The target, DNA-directed RNA polymerase sigma-70 factor from Paenibacillus: MDEKEWTVHARHGDELAFNQLVSLHKRKLYSIAYSYLRNEADALEALQDSVCKAWLKKATLKDRDAFLPWITRILINGCIDELKRKQRVLPQSHAAYEGTHEMMSIYRMDLEIALARLKPKYRHVLTLKYYHDMTLPDIAKILDRPEGTIKTWLHQALKQVRKQINKGGEQYYGASGKLPASRN

The starting binder, a nanobody: EVQLVESGGGLVQPGGSLRLSCAASGFTGDILIMSWVRQAPGKGLEWVATILTFIDMTDYVDSVKGRFTISRDNAKKSLYLQMNSLRAEDTAVYYCAAAKSAFSRRNLSRDYRGQGTLVTVSS

In silico complex, binder last:
Amino acid sequence: MDEKEWTVHARHGDELAFNQLVSLHKRKLYSIAYSYLRNEADALEALQDSVCKAWLKKATLKDRDAFLPWITRILINGCIDELKRKQRVLPQSHAAYEGTHEMMSIYRMDLEIALARLKPKYRHVLTLKYYHDMTLPDIAKILDRPEGTIKTWLHQALKQVRKQINKGGEQYYGASGKLPASRN
Amino acid sequence: EVQLVESGGGLVQPGGSLRLSCAASGFTGDILIMSWVRQAPGKGLEWVATILTFIDMTDYVDSVKGRFTISRDNAKKSLYLQMNSLRAEDTAVYYCAAAKSAFSRRNLSRDYRGQGTLVTVSS
Repeated sequence: MDEKEWTVHARHGDELAFNQLVSLHKRKLYSIAYSYLRNEADALEALQDSVCKAWLKKATLKDRDAFLPWITRILINGCIDELKRKQRVLPQSHAAYEGTHEMMSIYRMDLEIALARLKPKYRHVLTLKYYHDMTLPDIAKILDRPEGTIKTWLHQALKQVRKQINKGGEQYYGASGKLPASRN
Repeated sequence: EVQLVESGGGLVQPGGSLRLSCAASGFTGDILIMSWVRQAPGKGLEWVATILTFIDMTDYVDSVKGRFTISRDNAKKSLYLQMNSLRAEDTAVYYCAAAKSAFSRRNLSRDYRGQGTLVTVSS
């Protein structure tokens, strides 16, 4: 069954079709919620809340061509609202991965700190691109912006992260200023 | 005329099992969320588990994960909670709850809620 075909049925209230679409993307949606909320219980609640909101709003799914971007937008808005309510400070609250000396964990924390210092628009673009391996067209649909704008935001975001990492001294990526290339 | 009727509570020894049931009636329109919440003596309401009615998606409070299983039967409009490996701290009045709106663990007062069934876990 084609995902586009499921989306047409789901838009019209077919519970089986809607269930299939959510099941297909549930792991990615959870990962996105966790990247914002950094708490398992909060991420699961945000996912459930978003699925309920999506079900209530299913008739607003435009052209039935992009279920994942559509529901991801609902999810991200919910995560942002939750962060505002909690006023949570990103990744500095990690207990150093419970006292372990994992070098991979240290590198991850540096990137997370850099992301937390970005303007929200830049943080969203980097998170979706690199943590969740989404394409620029999908990110454009999620954030409701032209793809050219997303490319510009990604470029700006990478520059700012590169500056913060190099300012910290040690090369997170080996050579100063070099990050993975983005797709155009 | 919304009614939620819980049953299946009782006295059980630590390590034992119990199955709670909830029959729902009088709802017009779609119920999206069904939950179990509990109130231990001298404490406030605590969310235990949630299940969505239109998709197999469940969630549990950490203290019951792996021990409790929430399930539903939409044809009978019934909700179940299978409780295994019960502990003294599980002693509480257990309430069935239902909502037509989006889920929130922090705002349990907006759900329809039954009268509760007492579960006592004691040696």

The site is helical. The binder's CDR1 and CDR2 cover a largely hydrophobic patch around target Phe18, Val22, Val51, Cys52 and Trp55, while CDR3 lies against an acidic stretch that includes target Asp42, Glu45, Asp49 and Glu82. Numbering is sequential along each chain and follows no antibody scheme.

Every structure and outcome here is a computed prediction, with no bench measurement behind it. Each trial makes substitutions in the incumbent, the best binder so far.

## Trial 1: position 55

Valine goes in place of Ile55, a CDR2 residue resting on target Asn19, Val22 and Val51. This likely makes a tighter binder, and the variant becomes the incumbent. Val55 trades target Val22 for Phe18, while binder Asp56 and Thr58 gain hydrogen bonds to target Asn19 and Gln48, respectively. The smaller side chain may let this version of the loop settle closer.

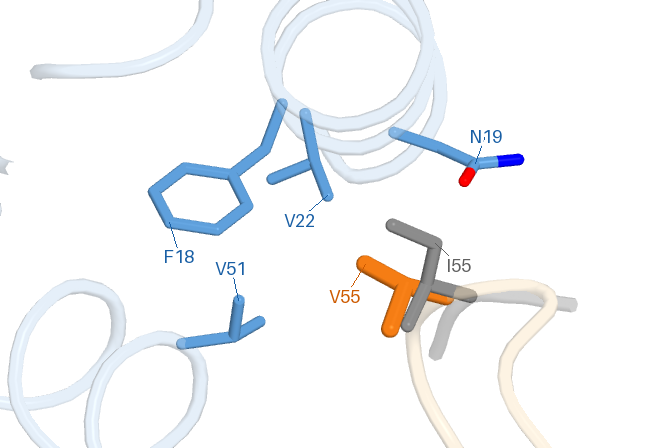
Valine in place of Ile55 near target Phe18, Asn19, Val22 and Val51, with the old side chain gray, the new orange and the target's residues blue. Here and below, any dashes link polar atoms that lie close in one sampled model; only those that persist from model to model count as bonds in the text.

## Trial 2: positions 34, 103 and 105

Leucine goes in place of Met34, isoleucine in place of Phe103 and tyrosine in place of Arg105. Met34 makes no lasting contact, Phe103 leans on target Lys53, and Arg105 pairs with target Glu45. The variant is predicted to bind far less strongly than the incumbent. It has no reliable placement, so the lost salt bridge is only a suspect.

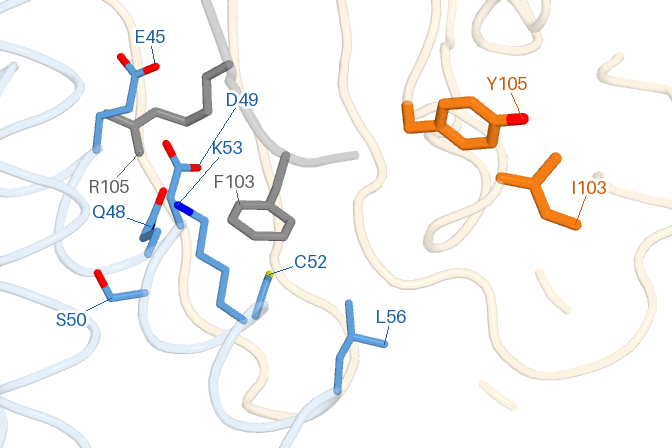
Binder Ile103 and Tyr105, overlaid on the earlier pose, near target Glu45, Gln48 and Lys53.

## Trial 3: positions 33, 103 and 104

Valine goes in place of Ile33, arginine in place of Phe103 and glycine in place of Ser104. The old residues touch target Cys52, Lys53 and, faintly, Glu45, respectively. With these substitutions, affinity is expected to increase, and all are kept. Arg103 and Gly104 make backbone hydrogen bonds to target Asp49 and Glu45. Added flexibility and positive charge plausibly suit this acidic surface, though no substitution is tested alone.

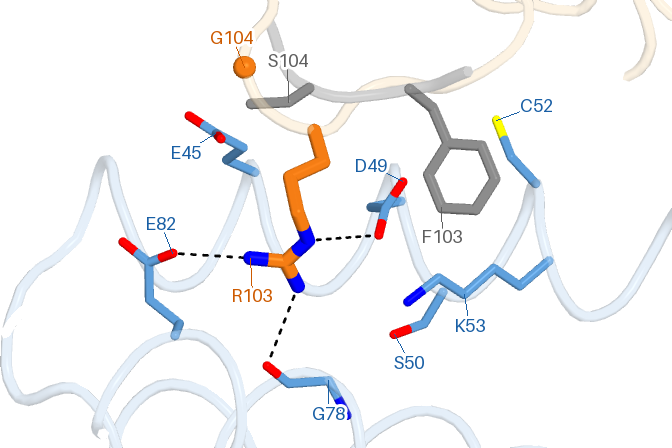
Arginine in place of Phe103 and glycine in place of Ser104, near target Glu45, Asp49 and Glu82.

## Trial 4: positions 54, 56 and 103

This variant has valine in place of Phe54, serine in place of Asp56 and asparagine in place of Arg103. Phe54 nestles among target Glu15, Phe18, Val51, Cys52 and Trp55; the others hydrogen-bond to target Asn19 and Asp49. As a result of the substitutions, much predicted affinity is lost. Val54 reaches only target Phe18 and Trp55, and those hydrogen bonds disappear, so the damage may be shared.

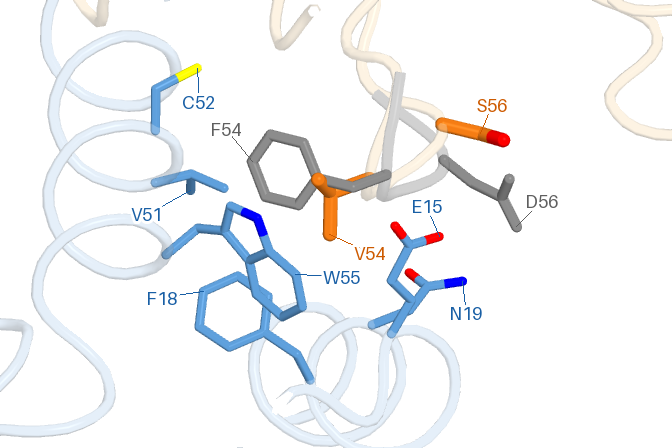
Valine in place of Phe54 and serine in place of Asp56, near target Phe18, Asn19 and Trp55.

## Trial 5: position 59

Isoleucine goes in place of Asp59, which lies against target Leu44. This is predicted to leave the nanobody far less able to bind. Ile59 keeps that contact and, along with binder Thr50, gains one with target Gln48. The contacts do not explain the loss.

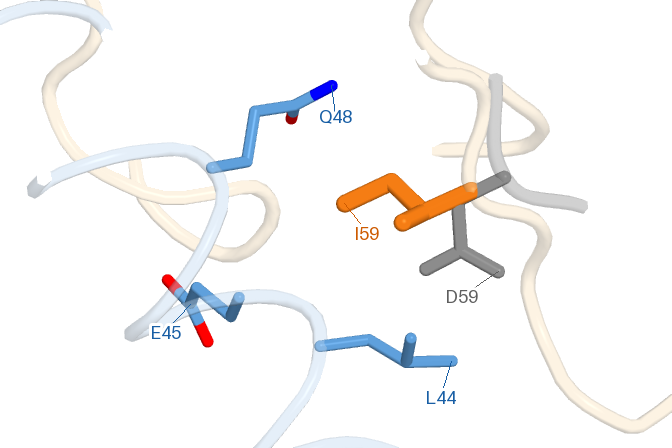
Isoleucine in place of Asp59, near target Leu44, Glu45 and Gln48.

## Trial 6: position 54

Asparagine goes in place of Phe54, the ring seated in the target's hydrophobic patch. With it, the modelled binder appears to underperform the incumbent. Asn54 retains target Glu15 and Trp55 but loses Phe18, Val51 and Cys52. A small polar amide presumably cannot cover that surface as the ring does.

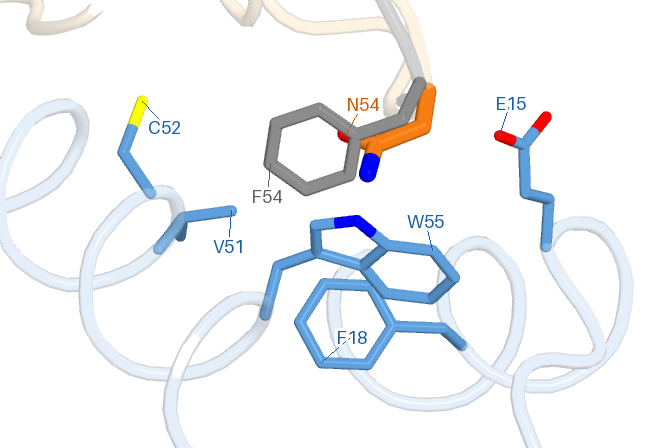
Asparagine in place of Phe54, near target Phe18, Val51, Cys52 and Trp55.

## Trial 7: positions 54, 56 and 105

Prolines go in place of Phe54 and Asp56, and tyrosine in place of Arg105. The originals engage the target's hydrophobic patch, Asn19 and Glu45, respectively. The combination likely makes a far looser binder. No dependable pose emerges; removing both the ring and a salt bridge may undermine CDR2 and CDR3 together.

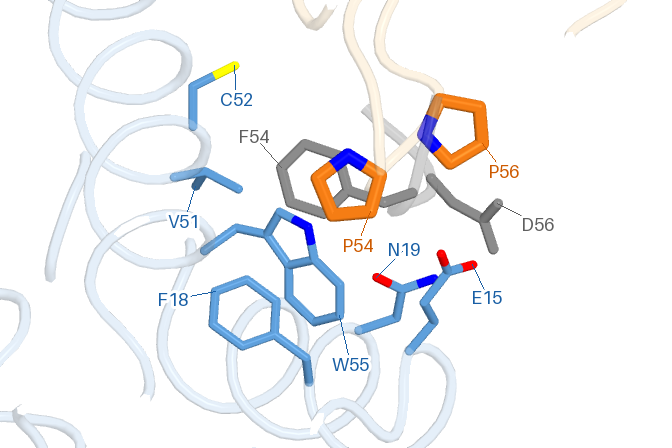
Prolines in place of Phe54 and Asp56, near target Phe18, Asn19 and Trp55.

## Trial 8: positions 53, 58 and 104

Valine goes in place of Thr53, alanine in place of Thr58 and phenylalanine in place of Gly104. The threonines graze target Glu15 and Gln48, and the glycine has its backbone bond to target Glu45. This variant is computed to bind less strongly than the incumbent. Target Glu45 loses both that bond and its salbridge partner, binder Arg106. A bulky ring may disturb CDR3, though the other substitutions could contribute.

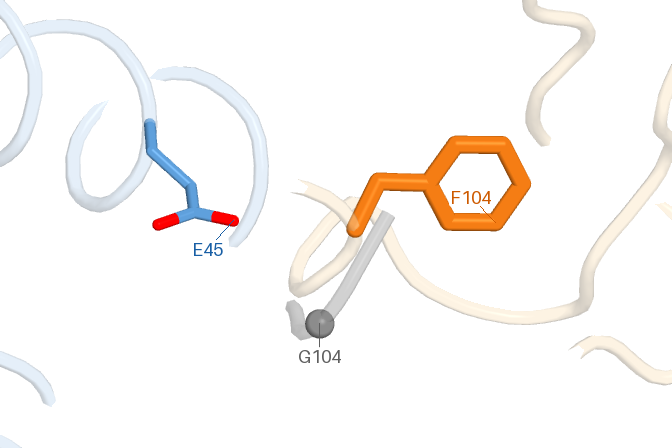
Phenylalanine in place of Gly104, beside target Glu45.

## Trial 9: positions 54 and 102

Tyrosine goes in place of Phe54 on the hydrophobic patch, and aspartate in place of Ala102, which touches target Gln48 and Asp49. With this pair, affinity will probably fall sharply. The pose is uncertain, but either a buried hydroxyl or a carboxylate beside target Asp49 could be costly.

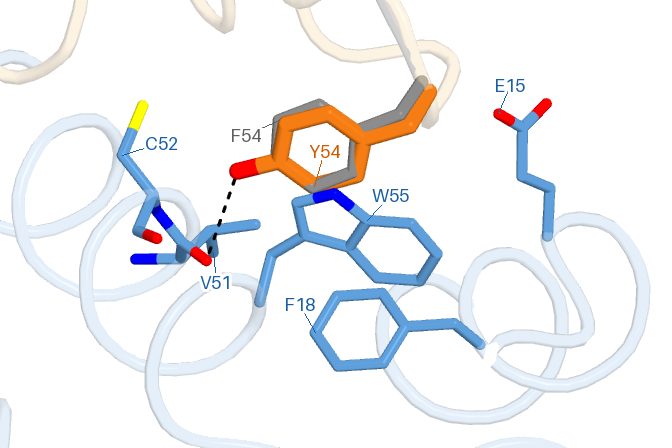
Tyrosine in place of Phe54, near target Phe18, Cys52 and Trp55.

## Trial 10: positions 55 and 56

Isoleucine goes in place of Val55, which touches target Phe18 and Asn19, and proline in place of Asp56, which hydrogen-bonds to that asparagine. Predicted affinity is gained as a result, and this becomes the incumbent. Ile55 adds target Val22, and Pro56 rests on target Asn19 without the hydrogen bonds. Binder Met57 gains a backbone bond to target Gln48, and binder Lys76 a salt bridge to target Glu15. Proline may shape the loop to accommodate isoleucine, which would explain why valine does better when Asp56 is its neighbor.

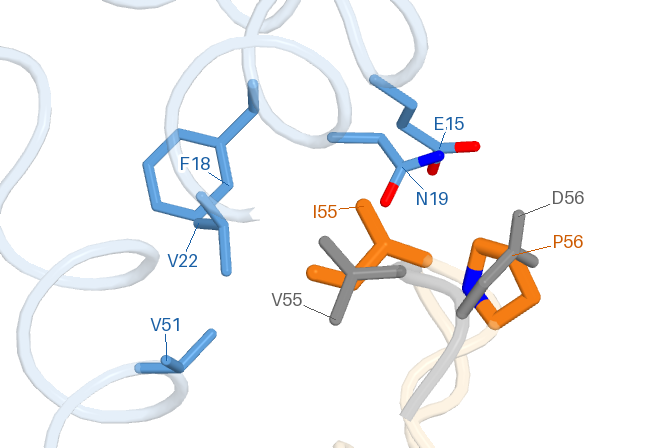
Isoleucine in place of Val55 and proline in place of Asp56, near target Phe18, Asn19 and Val22.

## Trial 11: positions 56 and 102

Aspartate goes in place of Pro56, next to target Asn19, and arginine in place of Ala102, next to target Gln48 and Asp49. The pair is expected to leave the nanobody much less able to bind. Arg102 forms a salt bridge with target Asp49, but binder Lys65 and Lys76 lose theirs to target Glu40 and Glu15, and Ile55 leaves target Phe18. One new charge pair apparently cannot offset the wider disruption.

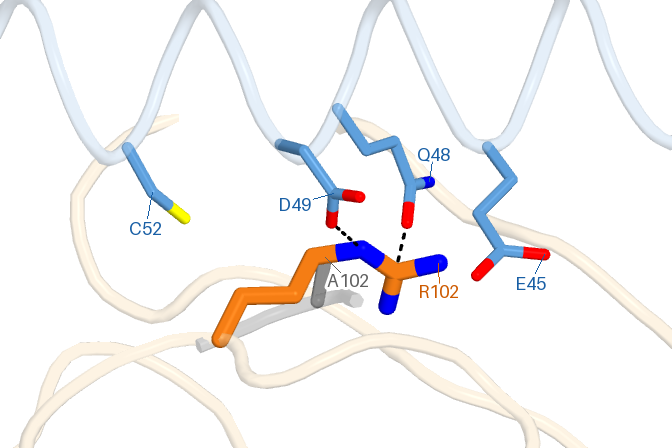
Arginine in place of Ala102, near target Gln48 and Asp49.

## Trial 12: positions 103, 105 and 110

Isoleucine goes in place of Arg103, tyrosine in place of Arg105 and phenylalanine in place of Arg110. Arg103 now pairs with target Asp49 and Glu82, and Arg105 with target Glu45; Arg110 has no regular target partner. So altered, the modelled binder falls far short of the incumbent. It finds no convincing pose, perhaps because CDR3 no longer complements the target's charge.

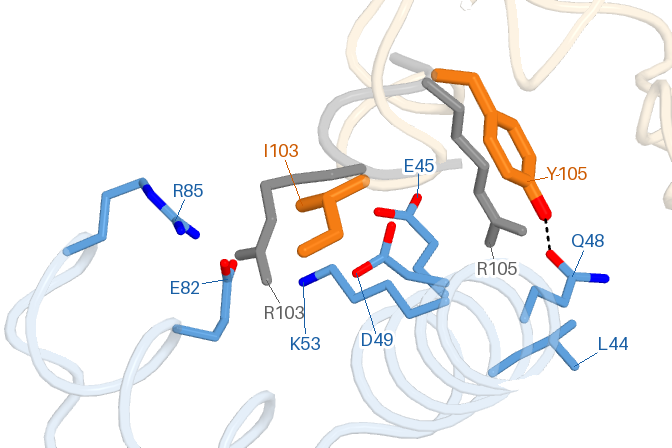
Isoleucine in place of Arg103 and tyrosine in place of Arg105, near target Glu45, Asp49 and Glu82.

## Trial 13: position 55

Tryptophan goes in place of Ile55, which fits against target Phe18, Asn19 and Val22. This likely makes a much looser binder, and its placement is unresolved. The indole is probably too large for a space that takes valine or isoleucine.

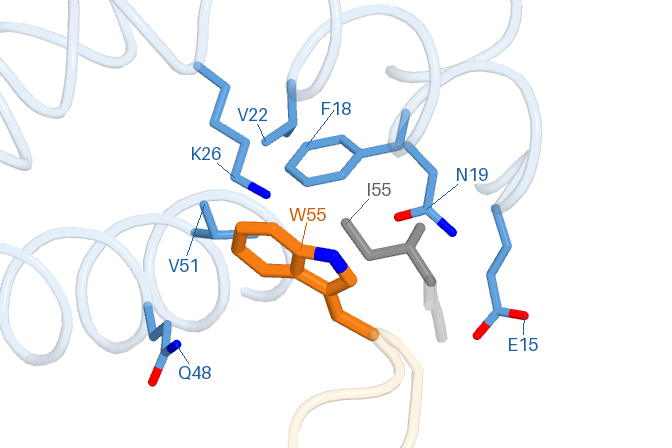
Tryptophan in place of Ile55, near target Phe18, Asn19 and Val22.

## Trial 14: positions 55, 57 and 102

Here valine stands in place of Ile55, phenylalanine in place of Met57 and arginine in place of Ala102. Met57 lies along target Leu47, Gln48 and Val51, while the others touch the target around Phe18 and Asp49. The variant is predicted to bind far more weakly than the incumbent. Without a trustworthy pose, crowding by the larger side chains remains a guess.

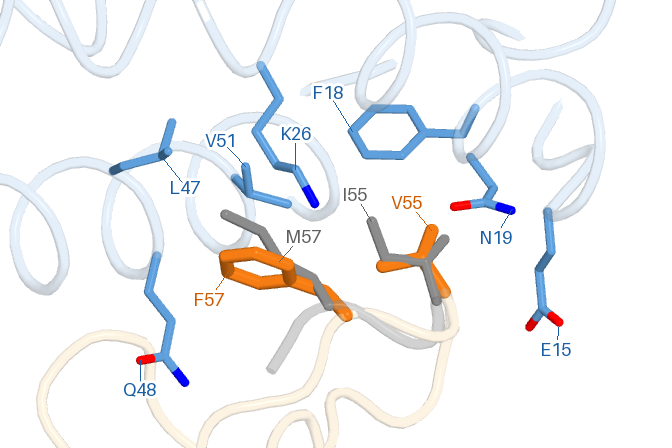
Valine in place of Ile55 and phenylalanine in place of Met57, near target Phe18, Leu47 and Val51.

## Trial 15: positions 55, 103 and 105

Valine goes in place of Ile55 on the hydrophobic patch, with isoleucine in place of Arg103 and tyrosine in place of Arg105, both partners of target carboxylates. In this case, affinity is expected to drop steeply. No pose is well defined, but the arginine replacements shared with trial 12 suggest lost charge pairing.

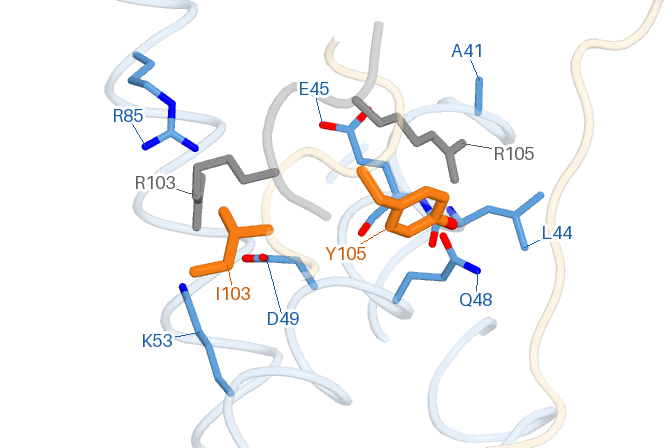
Binder Ile103 and Tyr105, overlaid on the earlier pose, near target Glu45, Gln48 and Asp49.

## Trial 16: positions 34, 55 and 103

Leucine goes in place of Met34, valine in place of Ile55 and isoleucine in place of Arg103. Met34 is off the interface, Ile55 meets target Phe18, Asn19 and Val22, and Arg103 bridges target Asp49 and Glu82. The result is a large loss of computed affinity. Leu34 and Ile103 have no stable target contact, Val55 keeps only target Asn19, and binder Lys65 and Lys76 lose their salt bridges. Retaining Arg105 seems insufficient to compensate.

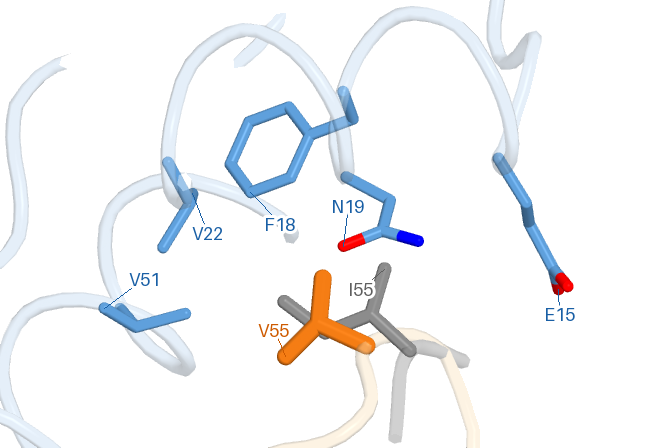
Valine in place of Ile55, near target Phe18, Asn19 and Val22.

## What the target wants

The best design comes from trial 10 and is predicted to bind far better than the start. It carries Val33, Pro56, Arg103 and Gly104, with position 55 back at isoleucine.

Its sequence: EVQLVESGGGLVQPGGSLRLSCAASGFTGDILVMSWVRQAPGKGLEWVATILTFIPMTDYVDSVKGRFTISRDNAKKSLYLQMNSLRAEDTAVYYCAAAKSARGRRNLSRDYRGQGTLVTVSS

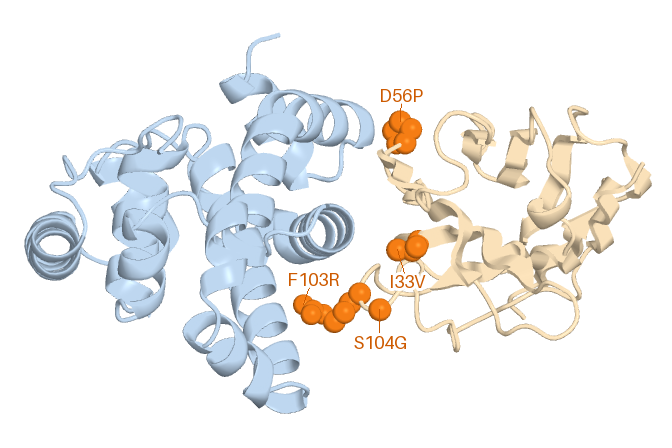
The final complex, target pale blue and binder pale orange, with side chains that differ from the start as orange spheres.

On the hydrophobic patch, the predictions favor phenylalanine at binder position 54 and a modest branched side chain at 55, best as isoleucine beside Pro56. Binder Leu32, Leu52 and Met57 complete the packing. On the acidic stretch, they favor a CDR3 with small residues at 102 and 104 and arginines at 103, 105 and 106, although the evidence comes from grouped substitutions and, for Arg106, from contacts alone. Framework Lys65 and Lys76 add further salt bridges.

Single substitutions argue against a small polar residue at 54, a bulky aromatic at 55 and isoleucine in place of Asp59. Grouped ones caution against trading the CDR3 arginines for neutral side chains or enlarging Ala102 or Gly104.